# How an antibody Fv fits the strands and loops of a lipocalin-like protein

The starting design is an antibody Fv that sits across a patch of strands and the neighbouring loops of a lipocalin-like domain-containing protein from Paenimyroides. All structures and binding outcomes here are computed, not measured.

Target sequence: MKKLLLLFAFISLISCTSEENFKRADISGEWKMTAYLGFVPELPQIEKGSVVWNIGATNISMTNNSEHAYVSQEGTFSYLWLNAETILINYPDFPGYYKVNLLDGKLRLTRTVQPGTPEVSDQPVLEFEK

Starting design: VH: QVQLVQSGAEVKKPGSSVKVSCKASGYGVLTYYLHWVRQAPGQGLEWMGWILMVFGTAQYNEKFKGRVTITADKSTSTAYMELSSLRSEDTAVYYCARWGDNFLYWGQGTTVTVSS VL: DIQMTQSPSSLSASVGDRVTITCKASQNIKNGLAWYQQKPGKAPKSLISSANTLASGVPSRFSGSGSGTDFTLTISSLQPEDFATYFCQQYRTGVWTFGQGTKVEIK

Here is the predicted structure of the unmutated complex.
Amino acid sequence: MKKLLLLFAFISLISCTSEENFKRADISGEWKMTAYLGFVPELPQIEKGSVVWNIGATNISMTNNSEHAYVSQEGTFSYLWLNAETILINYPDFPGYYKVNLLDGKLRLTRTVQPGTPEVSDQPVLEFEK
Amino acid sequence: QVQLVQSGAEVKKPGSSVKVSCKASGYGVLTYYLHWVRQAPGQGLEWMGWILMVFGTAQYNEKFKGRVTITADKSTSTAYMELSSLRSEDTAVYYCARWGDNFLYWGQGTTVTVSS
Amino acid sequence: DIQMTQSPSSLSASVGDRVTITCKASQNIKNGLAWYQQKPGKAPKSLISSANTLASGVPSRFSGSGSGTDFTLTISSLQPEDFATYFCQQYRTGVWTFGQGTKVEIK
């Protein structure tokens, strides 16, 4: 009976949250940028702790005290998951889609085009650790 | 099955406003960019702006600064483009468009005629 | 904003001719360029994305080339149904810009 109740409760939760019918990595917490791999003349050196993203359930708070304004916005922006591997961040000027890779406590966000949009080369990759 | 269905043709006087609707259906309707593009008779395509309905975030072509407002009603998956202080050179077909399956889906177009 | 300069503005050609249309971006857009065909009274139709990727169902006589700032649409052997206006578009940024168009007329 307990096994059956857990199964029904799990199914009920999935049914009630149709937008969340996929598994997603737990990216919550304070993340310190370690690399920005973008289309720039020289790859920036980022002192650990100078660029910090605090990822909550629905918002990301971004601090950029680095020498490179282009590596991160400043402020708090809402975000959501599109699917099991892609988030959408609501930047006021140009909301951004990112593929999420979380491996061994290291977070990689690859900026991508909107799913189903023709690919554009040289999109930035952001790397973080806690 | 992405579909974009626009409101009907409008005739307007100079100095007035027009509000064109675009009802979207299909996958990603709220989380994909919806763009507005216009085409004056015998002319090229001119991008007006985009909206991301899920956030209500919009951006505009600076040429229309202060005259264009793009909004959405998430509950009906409908975007609206309002162009104010109309001039004769605003006479055009107005399209909504979005990416999907590596190409643009286009609305059927809404003809707006501005004449005295 | 990234300006797209398209040339020529019009051309006349015969069935079977090779047609070349060029598009120049004011800034490096990498491969973020699309080509469209438009016939009178209709919305534009996608031909090419990512500078050189042919859209599904588009005849192989259409091809695209280029990267960065200089792009070319080629129709290797013009057919009667290719009489139309052709537009390039950059989408590297969220601010779309289009070329002015090239009208292809049959002699």
């Amino acid at each position: 009976m307990k096994k059956l109740l857990l199964l029904f409760a799990f199914i009920s939760l999935i049914s009630c949250t149709s937008e969340e019918n996929f598994k997603r990595a737990d990216i919550s917490g304070e993340w310190k940028m370690t690399a920005y791999l973008g289309f720039v003349p020289e790859l920036p050196q980022i002192e650990k702790g100078s660029v910090v993203w605090n990822i909550g359930a629905t918002n990301i708070s971004m601090t950029n005290n680095s020498e490179h304004a282009y590596v991160s916005q400043e402020g708090t922006f809402s975000y959501l998951w599109l699917n099991a591997e892609t988030i959408l961040i609501n930047y006021p000027d140009f909301p951004g889609y990112y593929k999420v890779n979380l491996l061994d406590g290291k977070l990689r966000l690859t900026r991508t085009v909107q799913p189903g949009t023709p690919e554009v080369s040289d999109q930035p990759v952001l790397e973080f650790e806690k | 099955q992405v579909q974009l269905v626009q409101s009907g043709a409008e005739v307007k006087k100079p100095g007035s406003s027009v509000k064109v609707s675009c009802k979207a259906s299909g996958y990603g309707v709220l989380t994909y960019y919806l763009h507005w593009v216009r085409q004056a008779p015998g002319q090229g395509l001119e991008w007006m702006g985009w909206i991301l309905m899920v956030f209500g975030t919009a951006q505009y072509n600076e040429k229309f600064k202060g005259r264009v407002t793009i909004t959405a009603d998430k509950s009906t998956s409908t975007a609206y483009m309002e162009l104010s202080s109309l001039r004769s050179e605003d006479t055009a077909v107005y399209y909504c468009a979005r990416w999907g399956d590596n190409f643009l889906y286009w609305g059927q177009g809404t003809t707006v005629t501005v004449s005295s | 904003d990234i300006q797209m300069t398209q040339s020529p503005s019009s051309l006349s050609a015969s069935v079977g001719d090779r047609v070349t249309i060029t598009c120049k971006a004011s800034q490096n857009i990498k491969n973020g360029l699309a080509w469209y065909q438009q016939k009178p009274g209709k919305a534009p139709k996608s031909l090419i994305s990512s500078a050189n990727t042919l859209a599904s169902g588009v005849p192989s006589r259409f091809s695209g080339s280029g990267s960065g700032t200089d792009f070319t649409l080629t129709i290797s052997s013009l057919q009667p149904e290719d009489f139309a206006t052709y537009f390039c578009q950059q989408y590297r940024t969220g601010v779309w810009t289009f070329g002015q168009g090239t009208k292809v007329e049959i002699k």

Heavy-chain residues carry the prefix H:, light-chain residues L:, and target residues none. Numbering runs sequentially along each chain rather than following an antibody scheme.

CDR-H2 covers the strand residues L80 and L88 and reaches P95, while CDR-H1 lies between P95 and P115. CDR-H3 and the light chain share the target loop running from Q114 to D122. Each mutant is made from, and compared with, the parent sequence, meaning the best design so far.

## Around the target's loops

Would H:G100N with L:R92S make a stronger or a weaker binder? Weaker, the prediction suggests. L:R92 lies against V120 and hydrogen-bonds to the S121 backbone, whereas the short serine only grazes V120. L:K30 also trades its salt bridge with D122 for contact with V120. H:N100, like the glycine, hardly meets G116, so the visible losses are in the light chain.

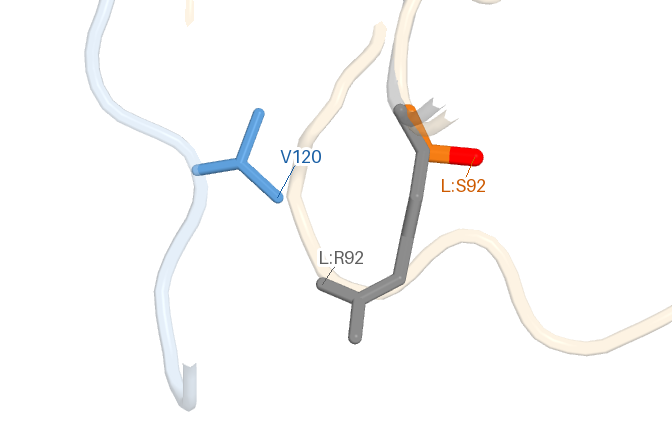
L:R92S beside V120, with the old binder overlaid on the new pose, the old side chain gray, the new one orange and the target blue. Only one of the repeated predictions is pictured each time, with dashes for its possible hydrogen bonds; a bond that most other predictions lack is treated as absent in the text.

True or false: the H:Y27V, H:L52I mutant binds less tightly than the parent sequence? False; it is predicted to bind more tightly, and both mutations carry forward. The contacts don't explain why. Isoleucine meets L88 and P95 as leucine does, neither residue at H:27 has a lasting target contact, and H:Y32 even loses its hydrogen bond to the P115 backbone.

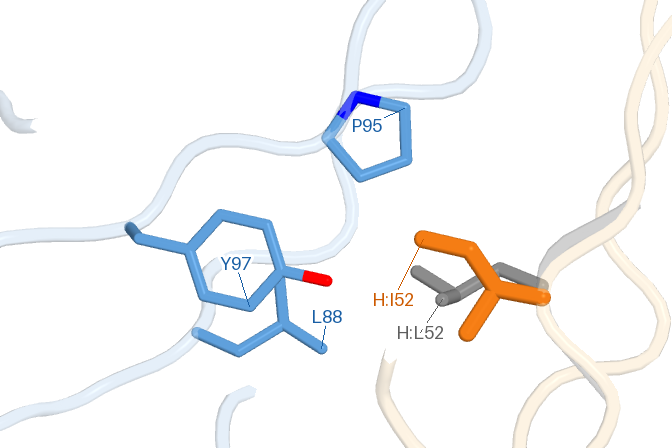
H:L52I with target residues L88, P95 and Y97.

Suppose H:Y32Q and H:Y33W were present: would the Fv be a poorer binder? Yes, a poorer one is predicted. Glutamine adds hydrogen bonds to Q114 and the P115 backbone but no longer rests against the proline. Tryptophan exchanges tyrosine's hydrogen bond to the P95 backbone for one to Y97, and H:I52 leaves L88. The new polar contacts may not repay the lost fit.

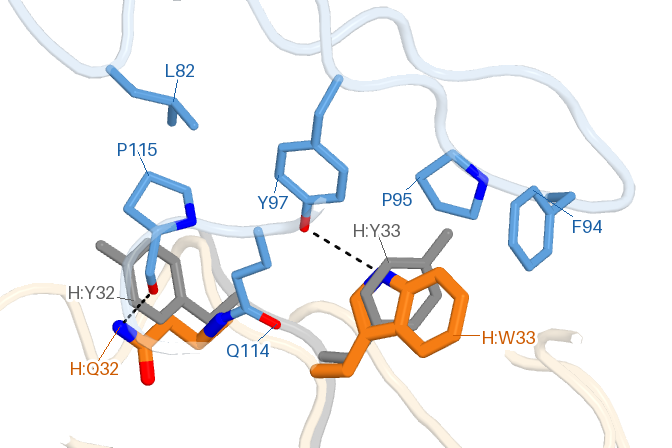
H:Y32Q and H:Y33W among F94, P95, Y97, Q114 and P115.

## CDR-H2 and the strand patch

Is the H:Y32S, H:I52F mutant likely to gain or lose affinity? It is predicted to lose a great deal. In the parent sequence, H:Y32 covers Q114 and P115, and H:I52 fits against L88 and P95. The mutant cannot be placed reliably, so it is only an inference that serine is too small or phenylalanine too bulky.

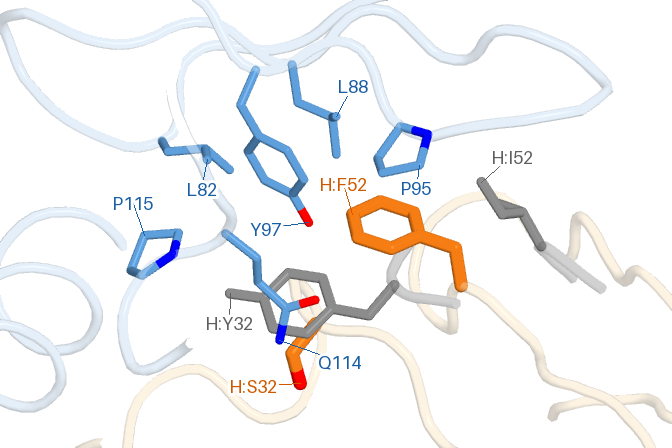
H:I52F and H:Y32S with L88, P95, Q114 and P115.

Would H:F55L with L:S50G be a stronger or a weaker candidate? Much weaker, by prediction, with no dependable binding geometry. The H:F55 ring spans S78, L80, L88 and N90, and L:S50 hydrogen-bonds to the E119 backbone. Leucine offers less flat surface and glycine has no hydroxyl, so either could be responsible.

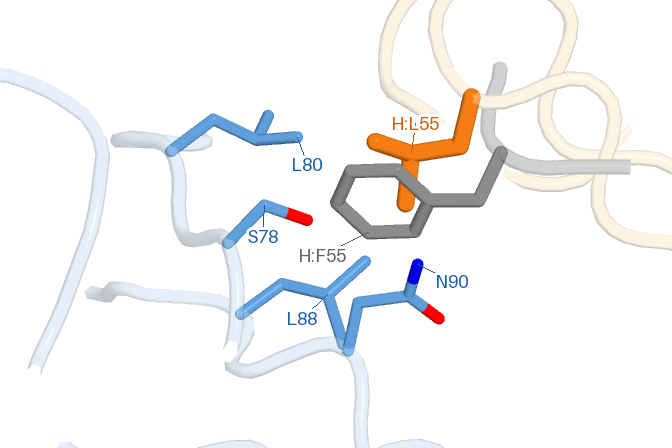
H:F55L with S78, L80, L88 and N90.

True or false: H:F55H with L:Y91F loosens binding? True; modelled binding is far weaker, and the mutant's position on the target is uncertain. Histidine would bring a smaller, more polar ring to the hydrophobic L80 and L88. The other mutation strips the hydroxyl from a tyrosine lying along T117, P118 and V120.

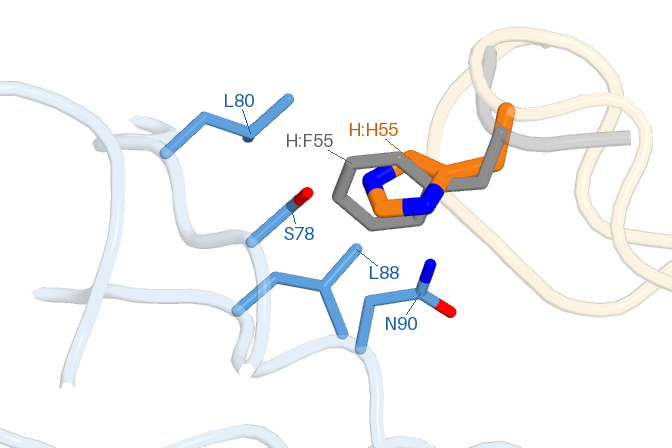
H:F55H overlaid on the parent's pose, near S78, L80, L88 and N90.

With H:Y32F and H:F55M in place, would this become a poorer binder? Yes, a far poorer one is expected. No trustworthy complex emerges to show new contacts. Flexible methionine may cover the leucine patch less well than a rigid ring, though losing the H:Y32 hydroxyl near Q114 and P115 could also matter.

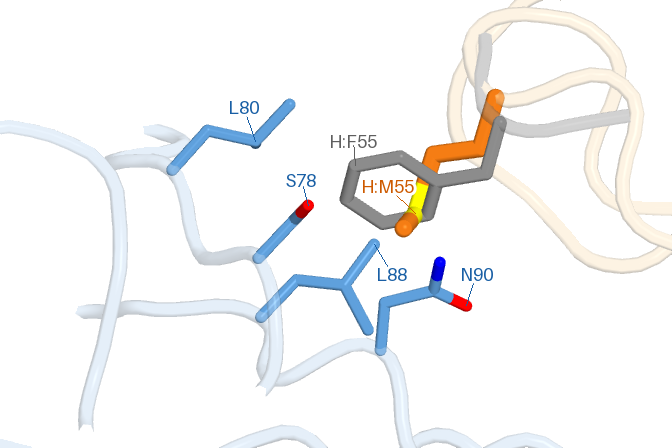
H:F55M overlaid on the parent's pose, beside S78, L80, L88 and N90.

Should H:F55Y with H:D101R gain or lose affinity? It is predicted to lose heavily, again without a credible placement. Tyrosine would add a polar hydroxyl near the leucines. H:D101 bonds to G116 through its backbone, which arginine could also do, but a longer side chain of opposite charge might disturb CDR-H3.

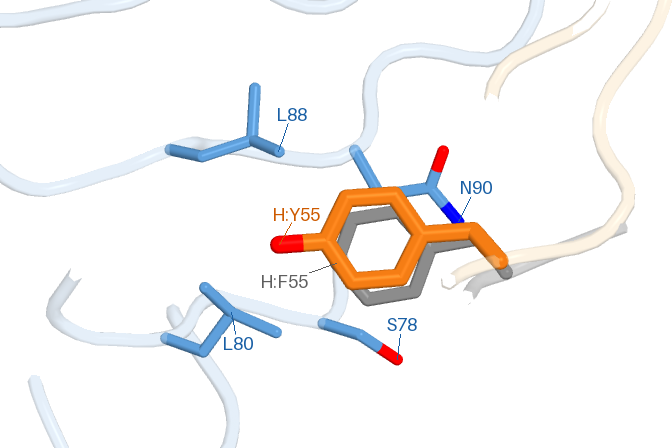
H:F55Y overlaid on the parent's pose, with S78, L80, L88 and N90.

## The light-chain rim

Would L:R92Y with L:G94K make a stronger or a weaker candidate? Neither; predicted binding is about equal, and the parent sequence stays. Tyrosine keeps the V120 contact but drops the hydrogen bond to S121, while lysine reaches F94, which glycine only brushes. That gain may be offset as H:Y33 leaves F94, H:Q59 leaves D93 and L:K30 leaves F39.

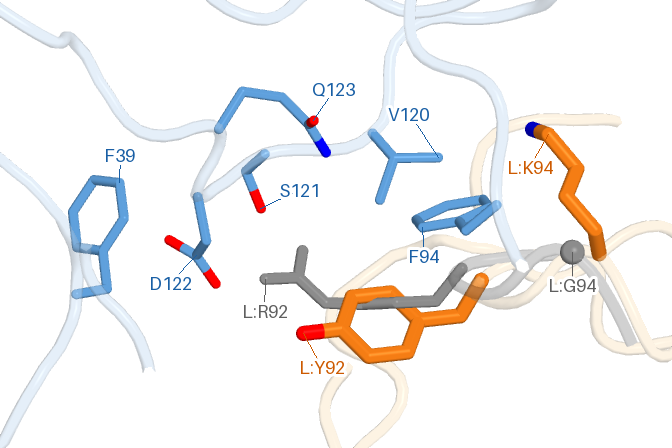
L:R92Y and L:G94K with F39, F94, V120, S121 and D122.

True or false: the L:K30G, L:G94S mutant binds less tightly? False; it is predicted to bind far more tightly, and becomes the parent sequence. Removing the lysine gives up contact with F39 and a salt bridge with D122. However, L:R92 now meets F39 and hydrogen-bonds to the D122 backbone, and L:Y91 bonds to the P118 backbone. L:S94 settles against F94 as H:Y33 lets go of it. A salt bridge can be worth little when water competes for its charges, and shedding this one may let CDR-L3 sit closer, though the serine could share the credit.

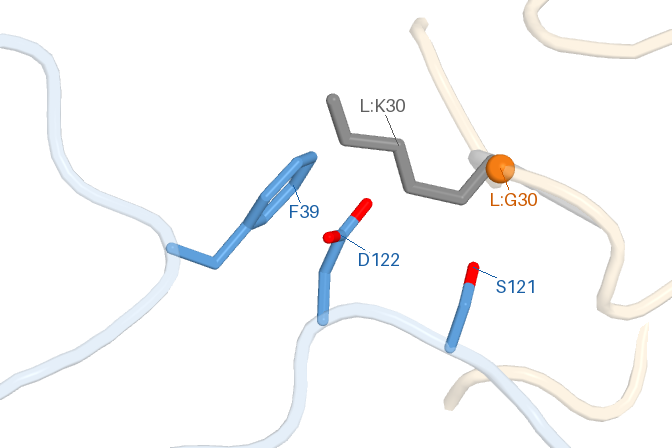
L:K30G with F39, S121 and D122.

## CDR-H3 and the loop around G116

Suppose H:W99N and H:G100Y were introduced: would binding suffer? Yes, severely, in the prediction. Asparagine keeps the backbone hydrogen bond to Q114 but loses tryptophan's broad contact with T117 and P118. Both H:100 and H:D101 lose their backbone bonds to G116, and L:Y91 loses its bond to P118. The two loops appear to mesh less closely.

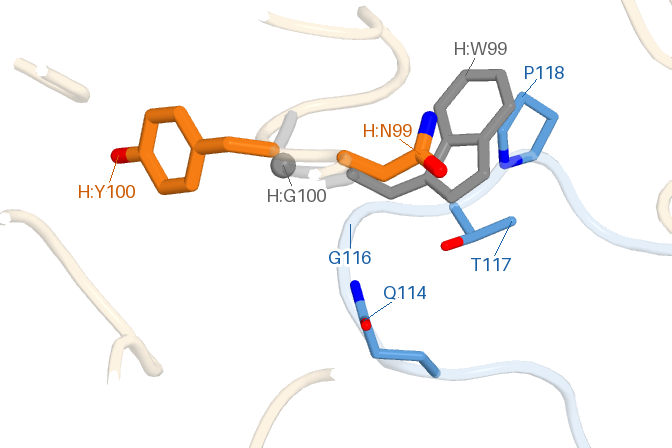
H:W99N and H:G100Y with Q114, G116, T117 and P118.

Is affinity likely to rise or fall with H:Y32K and L:Y91Q? It is expected to fall sharply. Lysine replaces the ring's contact with Q114 and P115 by a hydrogen bond to the P115 backbone. Glutamine keeps none of L:Y91's hold on T117, P118 and V120. H:W99 also slips off P118, and H:G100 loses its bond to G116. A new salt bridge from L:R92 to D122 apparently cannot compensate.

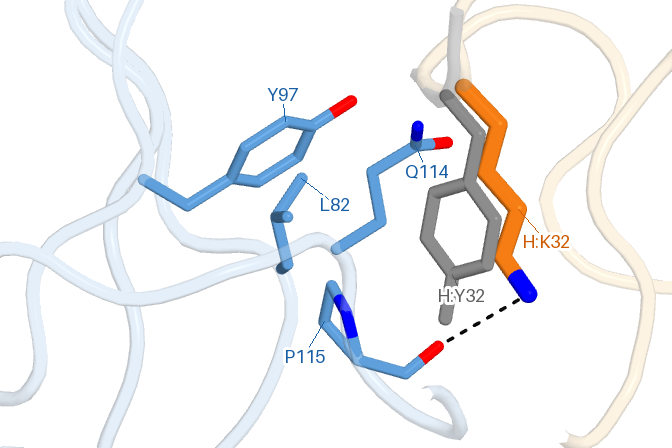
H:Y32K with L82, Y97, Q114 and P115.

Would the H:G100F, L:N28A mutant be stronger or weaker? Much weaker, as modelled. Phenylalanine only skims G116, where glycine makes a backbone hydrogen bond, and alanine gives up L:N28's contact with F39. Light-chain hydrogen bonds to P118 and S121 are lost too. A side chain at H:100 may hinder the close approach that glycine allows.

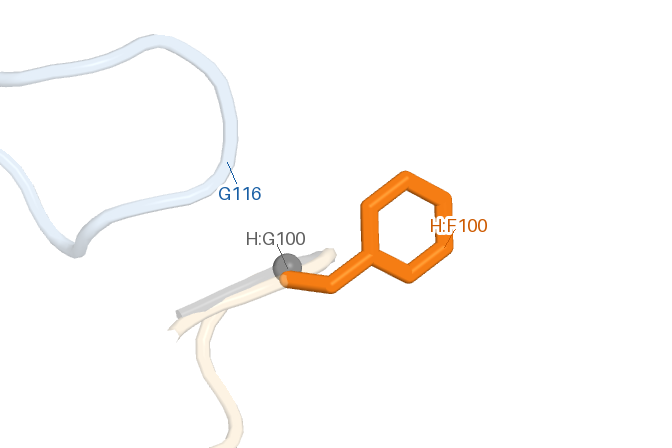
H:G100F beside G116.

True or false: H:G100N with L:Y91W weakens binding? True, and the computed loss is large. Asparagine likewise forfeits the backbone bond to G116. Tryptophan still covers T117, P118 and V120 but lacks tyrosine's hydrogen bond to P118, and the bonds from H:W99 to Q114 and L:N31 to S121 disappear. Covering this loop seems insufficient without matching its polar groups.

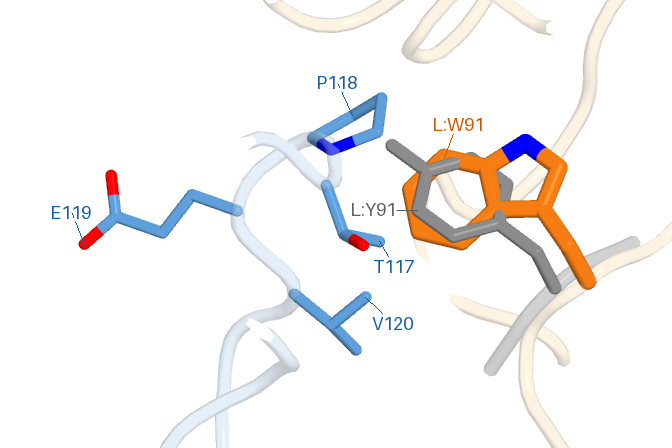
L:Y91W with T117, P118, E119 and V120.

## The strands and the loop around D93

If H:F55W and L:V95Y were present, would the Fv be a poorer binder? No, a better one is predicted, and both mutations are kept. Tryptophan retains phenylalanine's contacts with L80, L88 and N90, and its wider ring extends to S78, Y79 and I89. Where valine has no stable contact, L:Y95 leans on D93 and hydrogen-bonds to its backbone. H:T31 also picks up L80. Both mutations enlarge the interface, so neither can claim the gain alone.

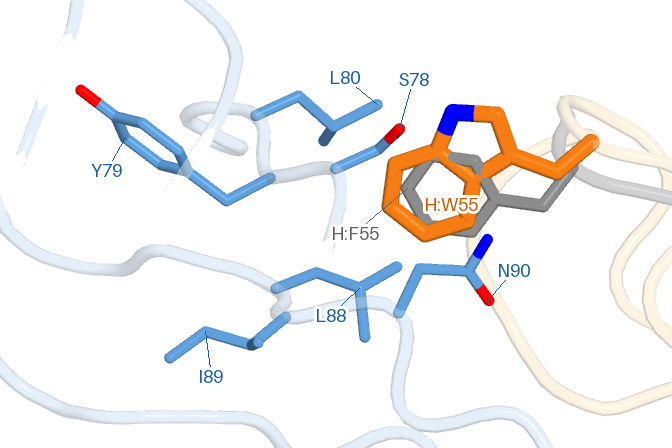
H:F55W with S78, Y79, L80, L88, I89 and N90.

Is H:W55F with H:N102G likely to gain or lose affinity? A large loss is predicted. Returning to phenylalanine surrenders S78, Y79 and I89. Glycine preserves the backbone bond to G116 but lacks asparagine's contact with P118. H:T31 also parts from L80, and L:S94 from F94. Since earlier parents accommodate phenylalanine, H:N102G may well contribute to the drop.

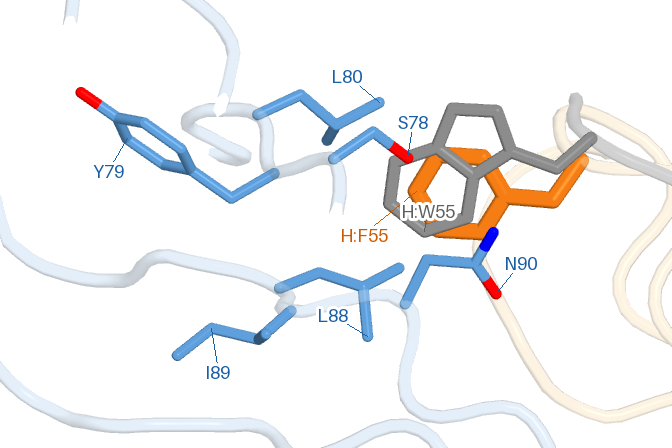
H:W55F with S78, Y79, L80, L88, I89 and N90.

Would H:W50I with H:V54D give a stronger or a weaker candidate? Far weaker, by prediction, with no convincing arrangement of the complex. In the parent sequence, H:W50 rests against D93 and P95, and H:V54 against L80. Losing the broad ring or placing a charge beside a leucine could each be costly.

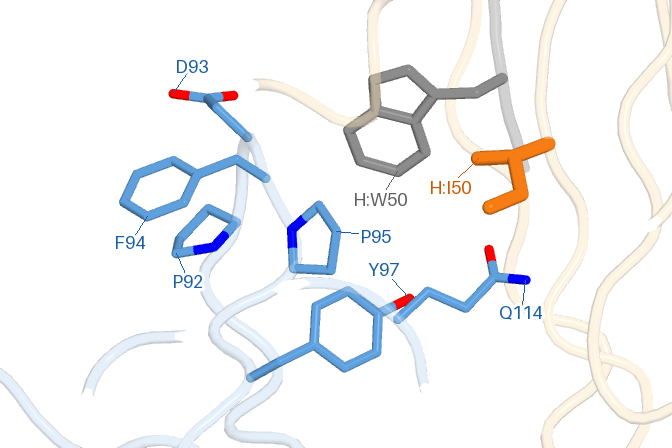
H:W50I with P92, D93, F94, P95 and Y97.

## The whole interface

The best design carries H:Y27V, H:L52I, H:F55W, L:K30G, L:G94S and L:V95Y. It is predicted to bind far better than the starting design, and its interface is modelled with confidence.

Final sequence: VH: QVQLVQSGAEVKKPGSSVKVSCKASGVGVLTYYLHWVRQAPGQGLEWMGWIIMVWGTAQYNEKFKGRVTITADKSTSTAYMELSSLRSEDTAVYYCARWGDNFLYWGQGTTVTVSS VL: DIQMTQSPSSLSASVGDRVTITCKASQNIGNGLAWYQQKPGKAPKSLISSANTLASGVPSRFSGSGSGTDFTLTISSLQPEDFATYFCQQYRTSYWTFGQGTKVEIK

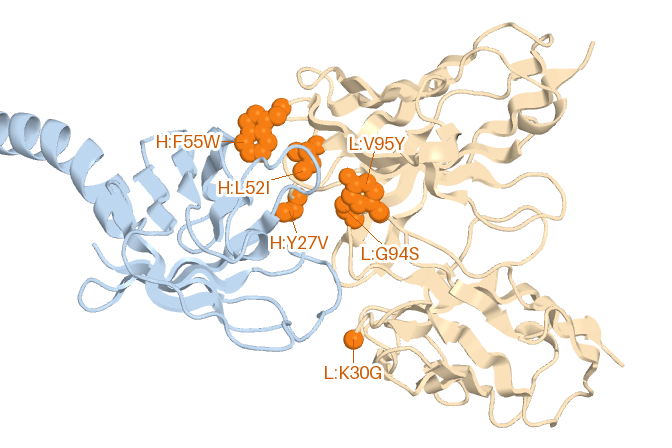
The final complex, with the target pale blue, the binder pale orange and side chains that differ from the start as orange spheres.

Because the mutations come in pairs, preferences at single positions remain inferences. Over the strands, the predictions favor a broad, largely nonpolar aromatic at H:55, with tryptophan in the best design, supported by aliphatic H:I52 and H:V54. Around D93 and P95, they favor the rings of H:Y33, H:W50 and L:Y95, with both tyrosines also bonding to the target backbone.

Along the loop from Q114 to D122, they favor glycine at H:100 for backbone pairing with G116, flanked by aromatic H:Y32, H:W99 and L:Y91, with H:N102 against P118. At the rim, small residues at L:30 and L:94 go well with the long reach of L:R92.

The predictions argue against adding a side chain at H:100, shrinking the interface's aromatic residues, or bringing more polar or charged groups to the leucine patch. They favor close fit and hydrogen bonds to the target's backbone over a salt bridge to D122.